Fitting a helical minibinder to a DNA repair protein

This site on a DNA repair protein posed a problem of mixed chemistry. Its helices and loops presented methionine, leucine, isoleucine and phenylalanine side chains among charged and amide groups, so a binder had to cover oily surface without stranding the polar atoms beside it. All structures and binding effects described here came from computation, not experiment.

The target sequence was: MKFNDFLKQHSLREKEILIEGIDEKFTIRQLSMLEQLEIMEKNGIEIQENKDDKISIDFIKKNSNFRKEIILKCLVAPKIDEKTFDNLNQEGLNIIAKVADEILKFTNEVPKQESKGD

The starting binder, 63 residues with two helices facing the target, was: SEAMKAEAVSQFGTITVMYESYREKVEWLRKDAGGASAEEEAFLEHLRRYHAQFRRKVEYALS

Co-folded model of the target and the binder:
Amino acid sequence: MKFNDFLKQHSLREKEILIEGIDEKFTIRQLSMLEQLEIMEKNGIEIQENKDDKISIDFIKKNSNFRKEIILKCLVAPKIDEKTFDNLNQEGLNIIAKVADEILKFTNEVPKQESKGD
Amino acid sequence: SEAMKAEAVSQFGTITVMYESYREKVEWLRKDAGGASAEEEAFLEHLRRYHAQFRRKVEYALS
């Protein structure tokens, strides 16, 4: 195995996905572990030992930025900047939520086990 | 409000995807990759607790 092939196999990966109802392919990449930590910390996502179970506007705002950061970092094509993201209507945001879910699944996917015989 | 409830449910969906997919990865690391690092284990516990907190907030909002 050449060293460049080794690096490709052990680096963050990209793939193309299709979202139902959209003809264009999306190209996504994996988040790094550091990126996952940074996105959660930047958006103030933390455990509160407070017993208040009510959902606040502040709680919603912090969590809405979480999805946005995933998209800004990991949607490779079509590339969406912050201005474009902020102008999406609700239908666009629903599609983007599905893309963010696929990025998270891809980030944490495990290698397929190849089975040959017993 | 109803709008806040709907958004909370949507956000909970994303947090659930993150937690469940990461849990599966750590389970694979433990079994098939020689173990998970201390950092990976700590992040899984953080996600588990956050997911539980979020679930309680959604359940309260929908009650």

Each variant carried one substitution in the binder and was compared with the template, meaning the leading design at that point.

Tyr60Ile, near the end of the second helix, was predicted to be neutral. The tyrosine had rested against the target's loop residues Asp53 and Lys54, whereas isoleucine reached only Asp53. The ring's contact with Lys54 seemed dispensable, and the template stayed unchanged.

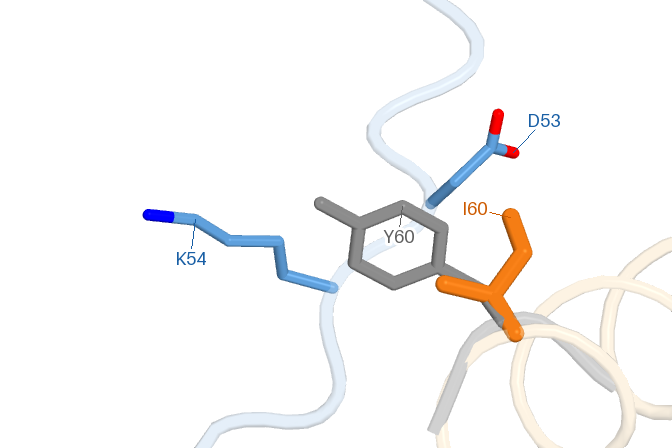
Tyr60Ile beside target Asp53 and Lys54, with the old side chain gray, the new one orange and target residues blue. Each close-up shows one of several predicted models, with close polar atoms joined by dashes; a bond that most other predictions lack is treated as absent in the text.

Ser21His, in the first helix, also came out neutral in the prediction. Serine had hydrogen-bonded to target Asn108, while histidine leaned on target Lys105 instead. A new salt bridge between binder Glu7 and target Arg67 may have helped offset the lost bond. Serine was kept.

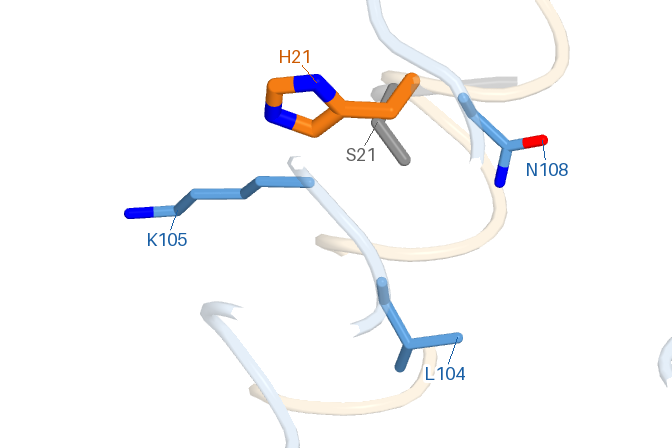
Ser21His with target Leu104, Lys105 and Asn108.

Tyr50Leu, in the second helix, had no appreciable predicted effect. Tyrosine had touched target Ile45, Glu46, Ile47 and Phe59 and hydrogen-bonded to Asn63, but leucine retained only Ile45. The contacts did not explain why so much could be given up so cheaply. The template kept its tyrosine.

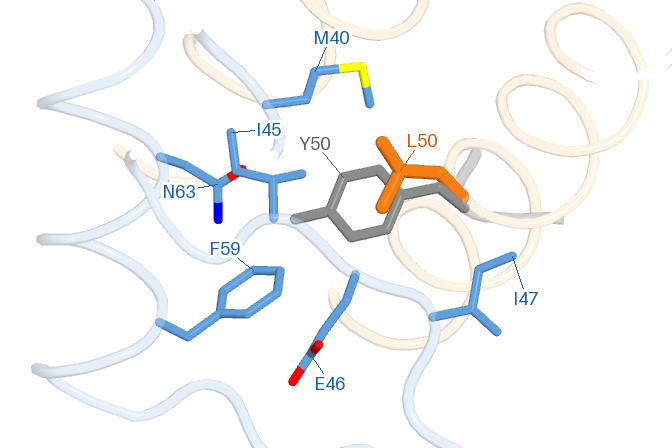
Tyr50Leu with target Ile45, Glu46, Ile47, Phe59 and Asn63.

Glu7Gln, early in the first helix, was predicted to be neutral and was not adopted. Both side chains lay against target Ile60. Glutamine preserves glutamate's length and shape, so the charge apparently mattered little in this template.

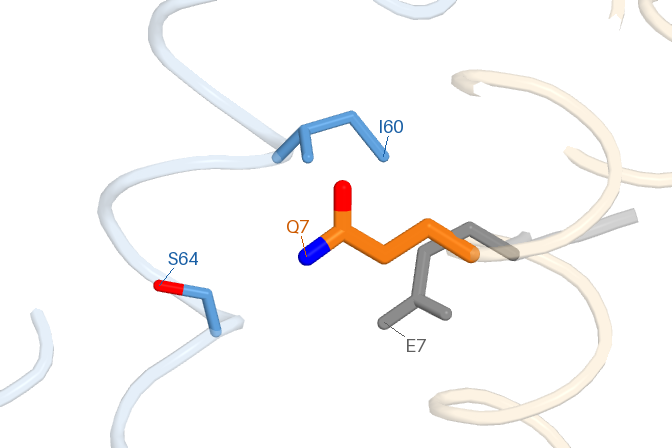
Glu7Gln near target Ile60 and Ser64.

Phe43Leu, in the second helix, was predicted to be beneficial. Leucine gave up the ring's contact with target Gln36 but kept the hydrophobic patch of Met33, Leu37 and Met40. Binder His46 gained a hydrogen bond to the backbone of target Ile45, and binder Lys57 gained one to target Gln48. The smaller side chain may have let the helix settle more comfortably. This variant became the template.

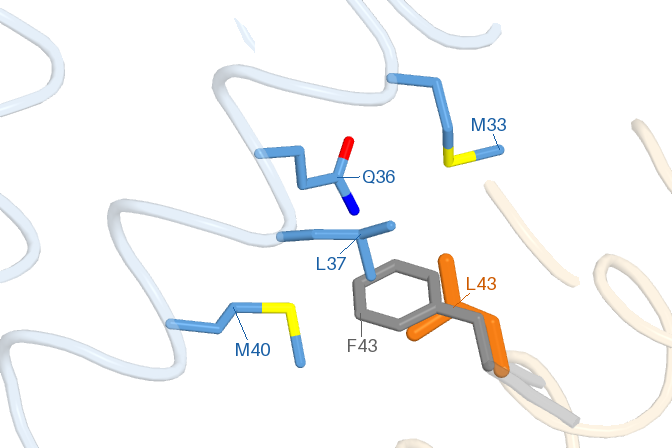
Phe43Leu against target Met33, Gln36, Leu37 and Met40.

For Trp28Tyr, late in the first helix, the predicted effect was neutral. Tyrosine covered target Val110 and Pro111 as tryptophan had, suggesting that either aromatic face could serve this nonpolar stretch of loop. Tryptophan stayed.

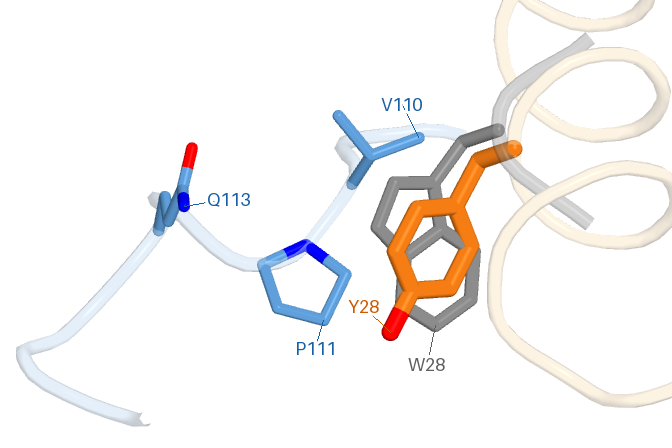
Trp28Tyr beside target Val110, Pro111 and Gln113.

Glu7Asp was predicted to be strongly deleterious and was rejected. In this template glutamate only grazed target Ile60 and Arg67, and aspartate grazed Ile60 and Ser64. The clearer changes lay further along the helix, where binder Gln11 lost its hydrogen bond to the backbone of target Ile60 and binder Thr14 lost its bond to target Asp101. Holding the carboxylate closer to the backbone may have disturbed how this helix sat.

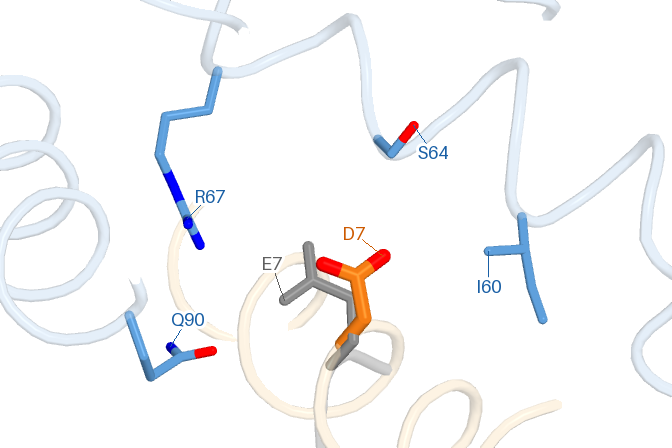
Glu7Asp with target Ile60, Ser64 and Arg67.

Leu43Gly was deleterious in the prediction, so leucine remained. With no side chain, glycine lost target Met33 and made only glancing contact with Leu37 and Met40. That probably left the hydrophobic patch poorly covered, and glycine also tends to destabilize helices.

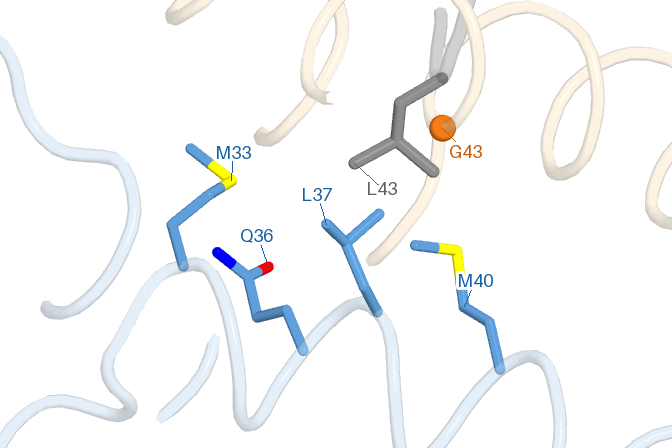
Leu43Gly opposite target Met33, Leu37 and Met40.

Glu24Arg, in the first helix, was predicted to be neutral despite reversing a charge. Glutamate had only brushed target Val110 and Lys116, and arginine brushed Val110 alone. A flexible polar residue of either sign seemed acceptable at this edge, and the template was unchanged.

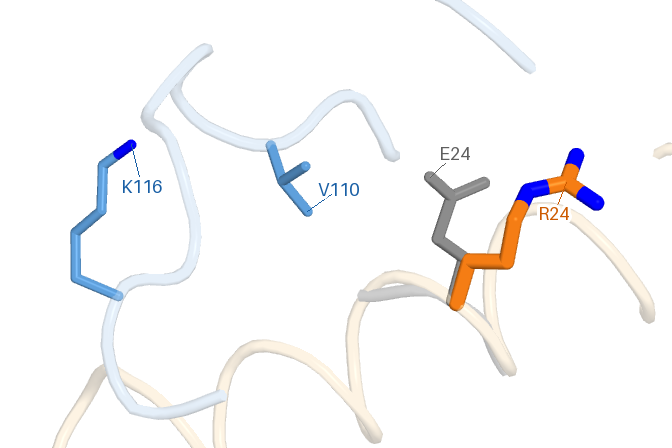
Glu24Arg near target Val110 and Lys116.

A deleterious effect was predicted for Ile15Leu, in the middle of the first helix. Isoleucine had met target Phe66, but leucine held no consistent contact with the target. Since the two are isomers, the difference probably lay in where their carbons pointed. The substitution was dropped.

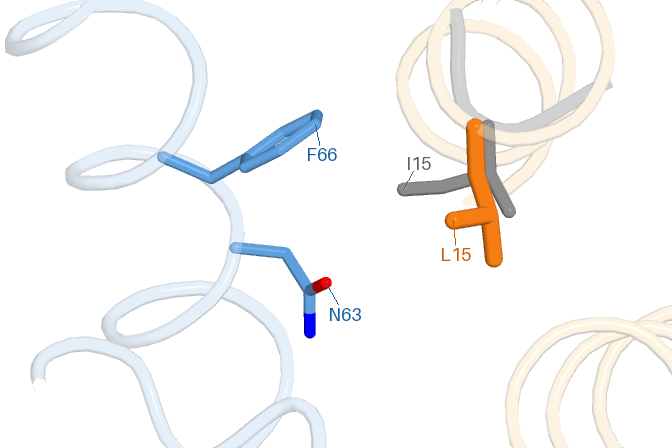
Ile15Leu with target Asn63 and Phe66.

Ile15Val was likewise predicted to be deleterious and was discarded. Valine kept isoleucine's branching but, one carbon shorter, also lost target Phe66. Together these variants suggested that position 15 had to reach that ring, and that hydrophobicity alone was insufficient.

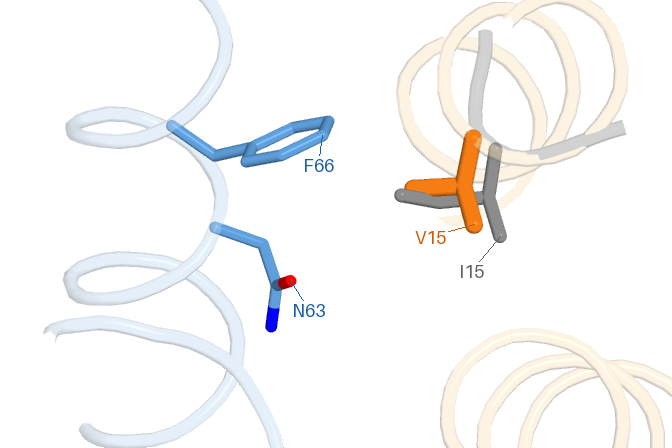
Ile15Val with target Asn63 and Phe66.

Glu7Phe was predicted to be deleterious and was not kept. The ring made firmer contact than glutamate, lying against target Ile60 and Ser64, but binder Gln11 lost its contacts with target Ile60 and Asn63, including the backbone hydrogen bond. Aspartate had cost that same bond, so position 7 may have mattered chiefly through its effect on Gln11.

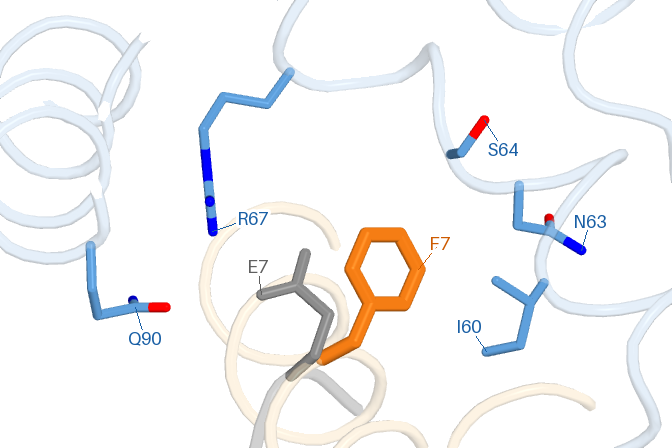
Glu7Phe with target Ile60, Asn63, Ser64 and Arg67.

With Glu24Trp, the prediction was deleterious. Tryptophan turned a slight touch on target Val110 into full contact, while binder Gln11 no longer rested against target Ile60. Unlike flexible arginine, the rigid indole may have shifted the helix or left too much oily surface exposed. Glutamate stayed.

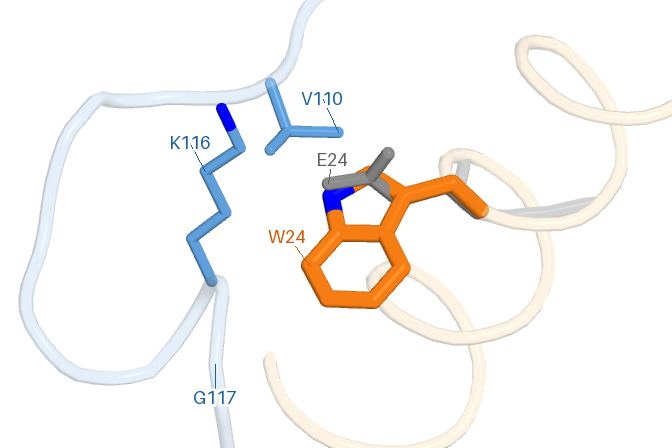
Glu24Trp near target Val110, Lys116 and Gly117.

Lys25Ser, in the first helix, was predicted to be strongly deleterious and was set aside. Lysine had spanned target Asn108 and Val110, while serine reached only Asn108. Losing lysine's long hydrocarbon stem and its helix preference could both have contributed, though this small contact change hardly explained so large a penalty.

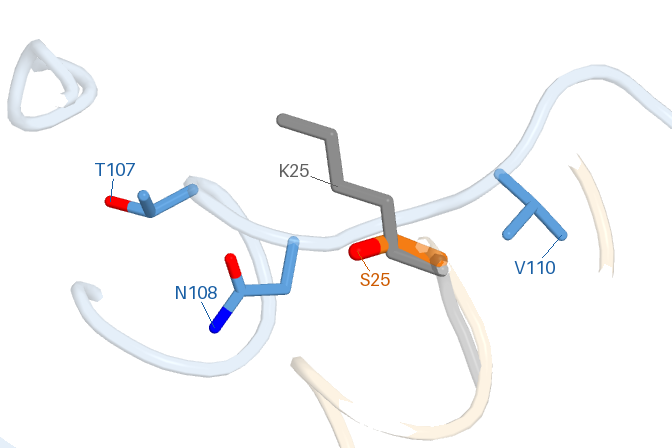
Lys25Ser with target Thr107, Asn108 and Val110.

Gln53Arg, in the second helix, carried a strongly deleterious prediction. Glutamine had lain against target Gln48 and hydrogen-bonded to its backbone, and arginine traded this for a salt bridge with target Glu46. Binder His46 also lost its bond to the backbone of target Ile45, and binder Arg49 left target Ile47. An exposed ion pair was apparently a poor replacement for this hold on the loop, and glutamine was retained.

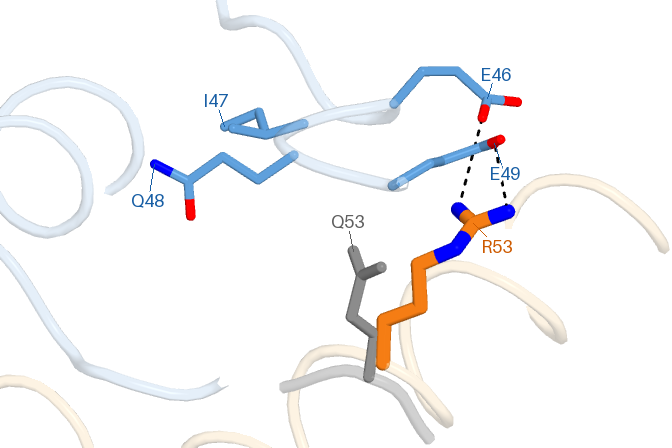
Gln53Arg along target Glu46, Ile47, Gln48 and Glu49.

Leu43Trp was predicted to be deleterious. Tryptophan touched the same target residues as leucine, Met33, Leu37 and Met40, but binder Leu47 lost its contact with Met40. With phenylalanine and glycine also scoring below leucine, the patch seemed to suit a medium-sized aliphatic side chain. Leucine stayed in the template.

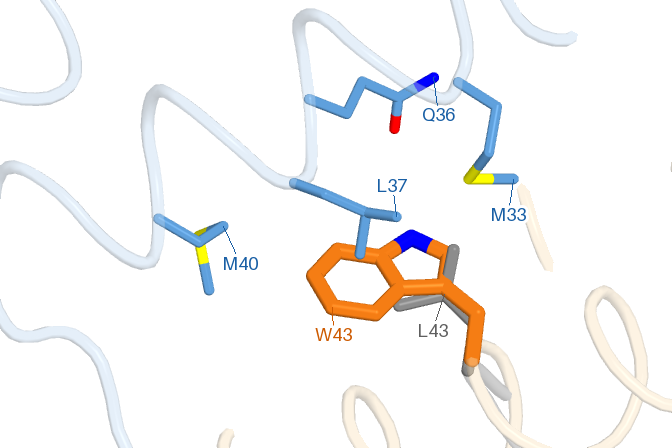
Leu43Trp against target Met33, Gln36, Leu37 and Met40.

His46Glu, in the second helix, was also deleterious in the prediction. Histidine had hydrogen-bonded to the backbone of target Ile45 and touched target Glu46, whereas the binder's new glutamate lay against target Met40. A carboxylate cannot donate a hydrogen bond and may have been repelled by the target's Glu46. Histidine was kept.

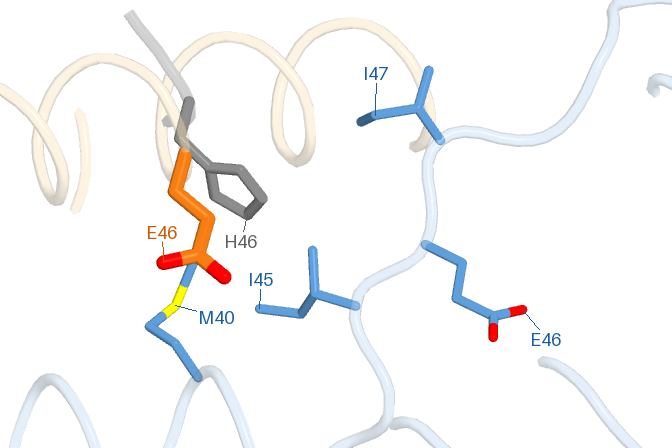
Binder His46Glu with target Met40, Ile45, Glu46 and Ile47.

Ile15Phe was predicted to be beneficial. Where isoleucine had met only target Phe66, phenylalanine also reached Ile45 and Asn63, and binder Gln11 gained a hydrogen bond to Asn63. The longer aromatic side chain probably filled space that isoleucine had left open, consistent with leucine and valine falling short of the target. This variant became the template.

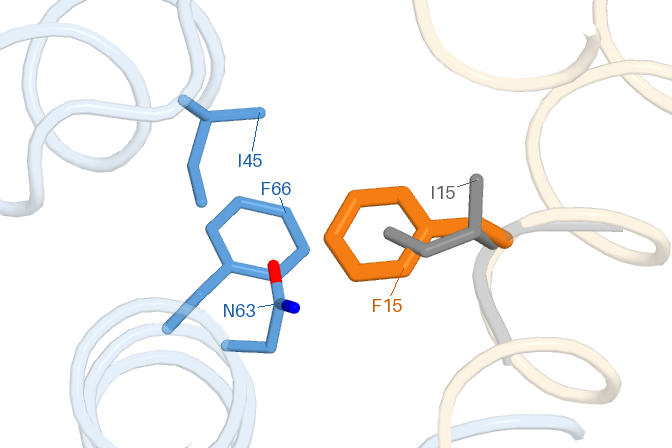
Ile15Phe among target Ile45, Asn63 and Phe66.

Thr14Tyr, next door in the first helix, was predicted to be strongly deleterious and was not carried forward. Threonine had hydrogen-bonded to both Arg67 and Asp101 of the target. Tyrosine lay against target Phe66 and Arg67 but made neither bond, suggesting that ring contact could not replace a small hydroxyl placed between these charged groups.

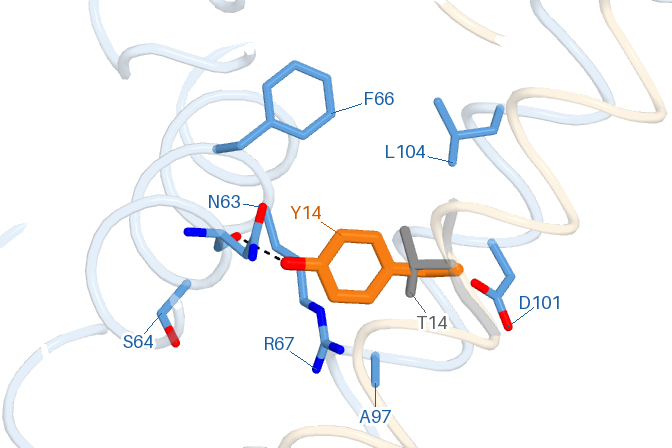
Thr14Tyr with target Phe66, Arg67 and Asp101.

The best design overall carried Phe43Leu and Ile15Phe. It was predicted to bind far better than the starting design, and its interface was modelled with confidence.

Its sequence was: SEAMKAEAVSQFGTFTVMYESYREKVEWLRKDAGGASAEEEALLEHLRRYHAQFRRKVEYALS

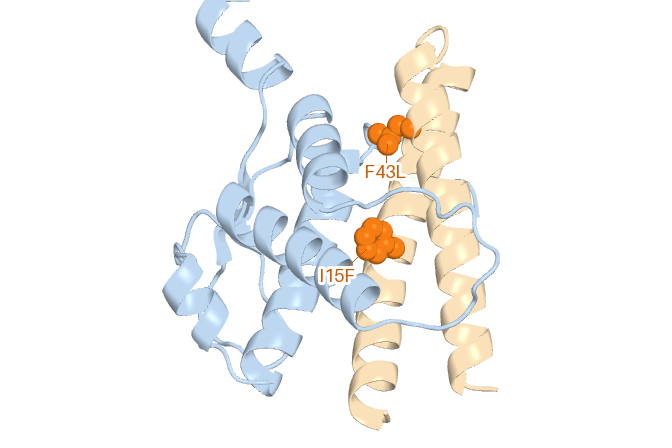
The final complex, with the target pale blue, the binder pale orange and the substituted side chains Phe15 and Leu43 as orange spheres.

What the predictions favored against this target was nonpolar bulk sized to each patch. Binder position 15 did best with phenylalanine reaching target Ile45, Asn63 and Phe66, while position 43 did best with leucine on target Met33, Leu37 and Met40. Shorter aliphatic residues were disfavored at 15, as were aromatic rings and glycine at 43.

Around these, the predictions favored well-placed hydrogen bonds: binder Thr14 to target Arg67 and Asp101, and binder Gln11, His46 and Gln53 to the target backbone at Ile60, Ile45 and Gln48, respectively. The evidence for Gln11 was indirect, since it was never substituted. Long polar side chains were also preferred, with lysine at binder position 25 and glutamate or glutamine at 7, where glutamate formed a salt bridge with target Arg67 in the final model. Binder positions 21, 28, 50 and 60 tolerated the one alternative tried at each. The changes to avoid, by these predictions, were shortening residue 7 or 25, placing large rings at 7, 14 or 24, and trading a hydrogen bond to the target's backbone for a charged side chain at 46 or 53.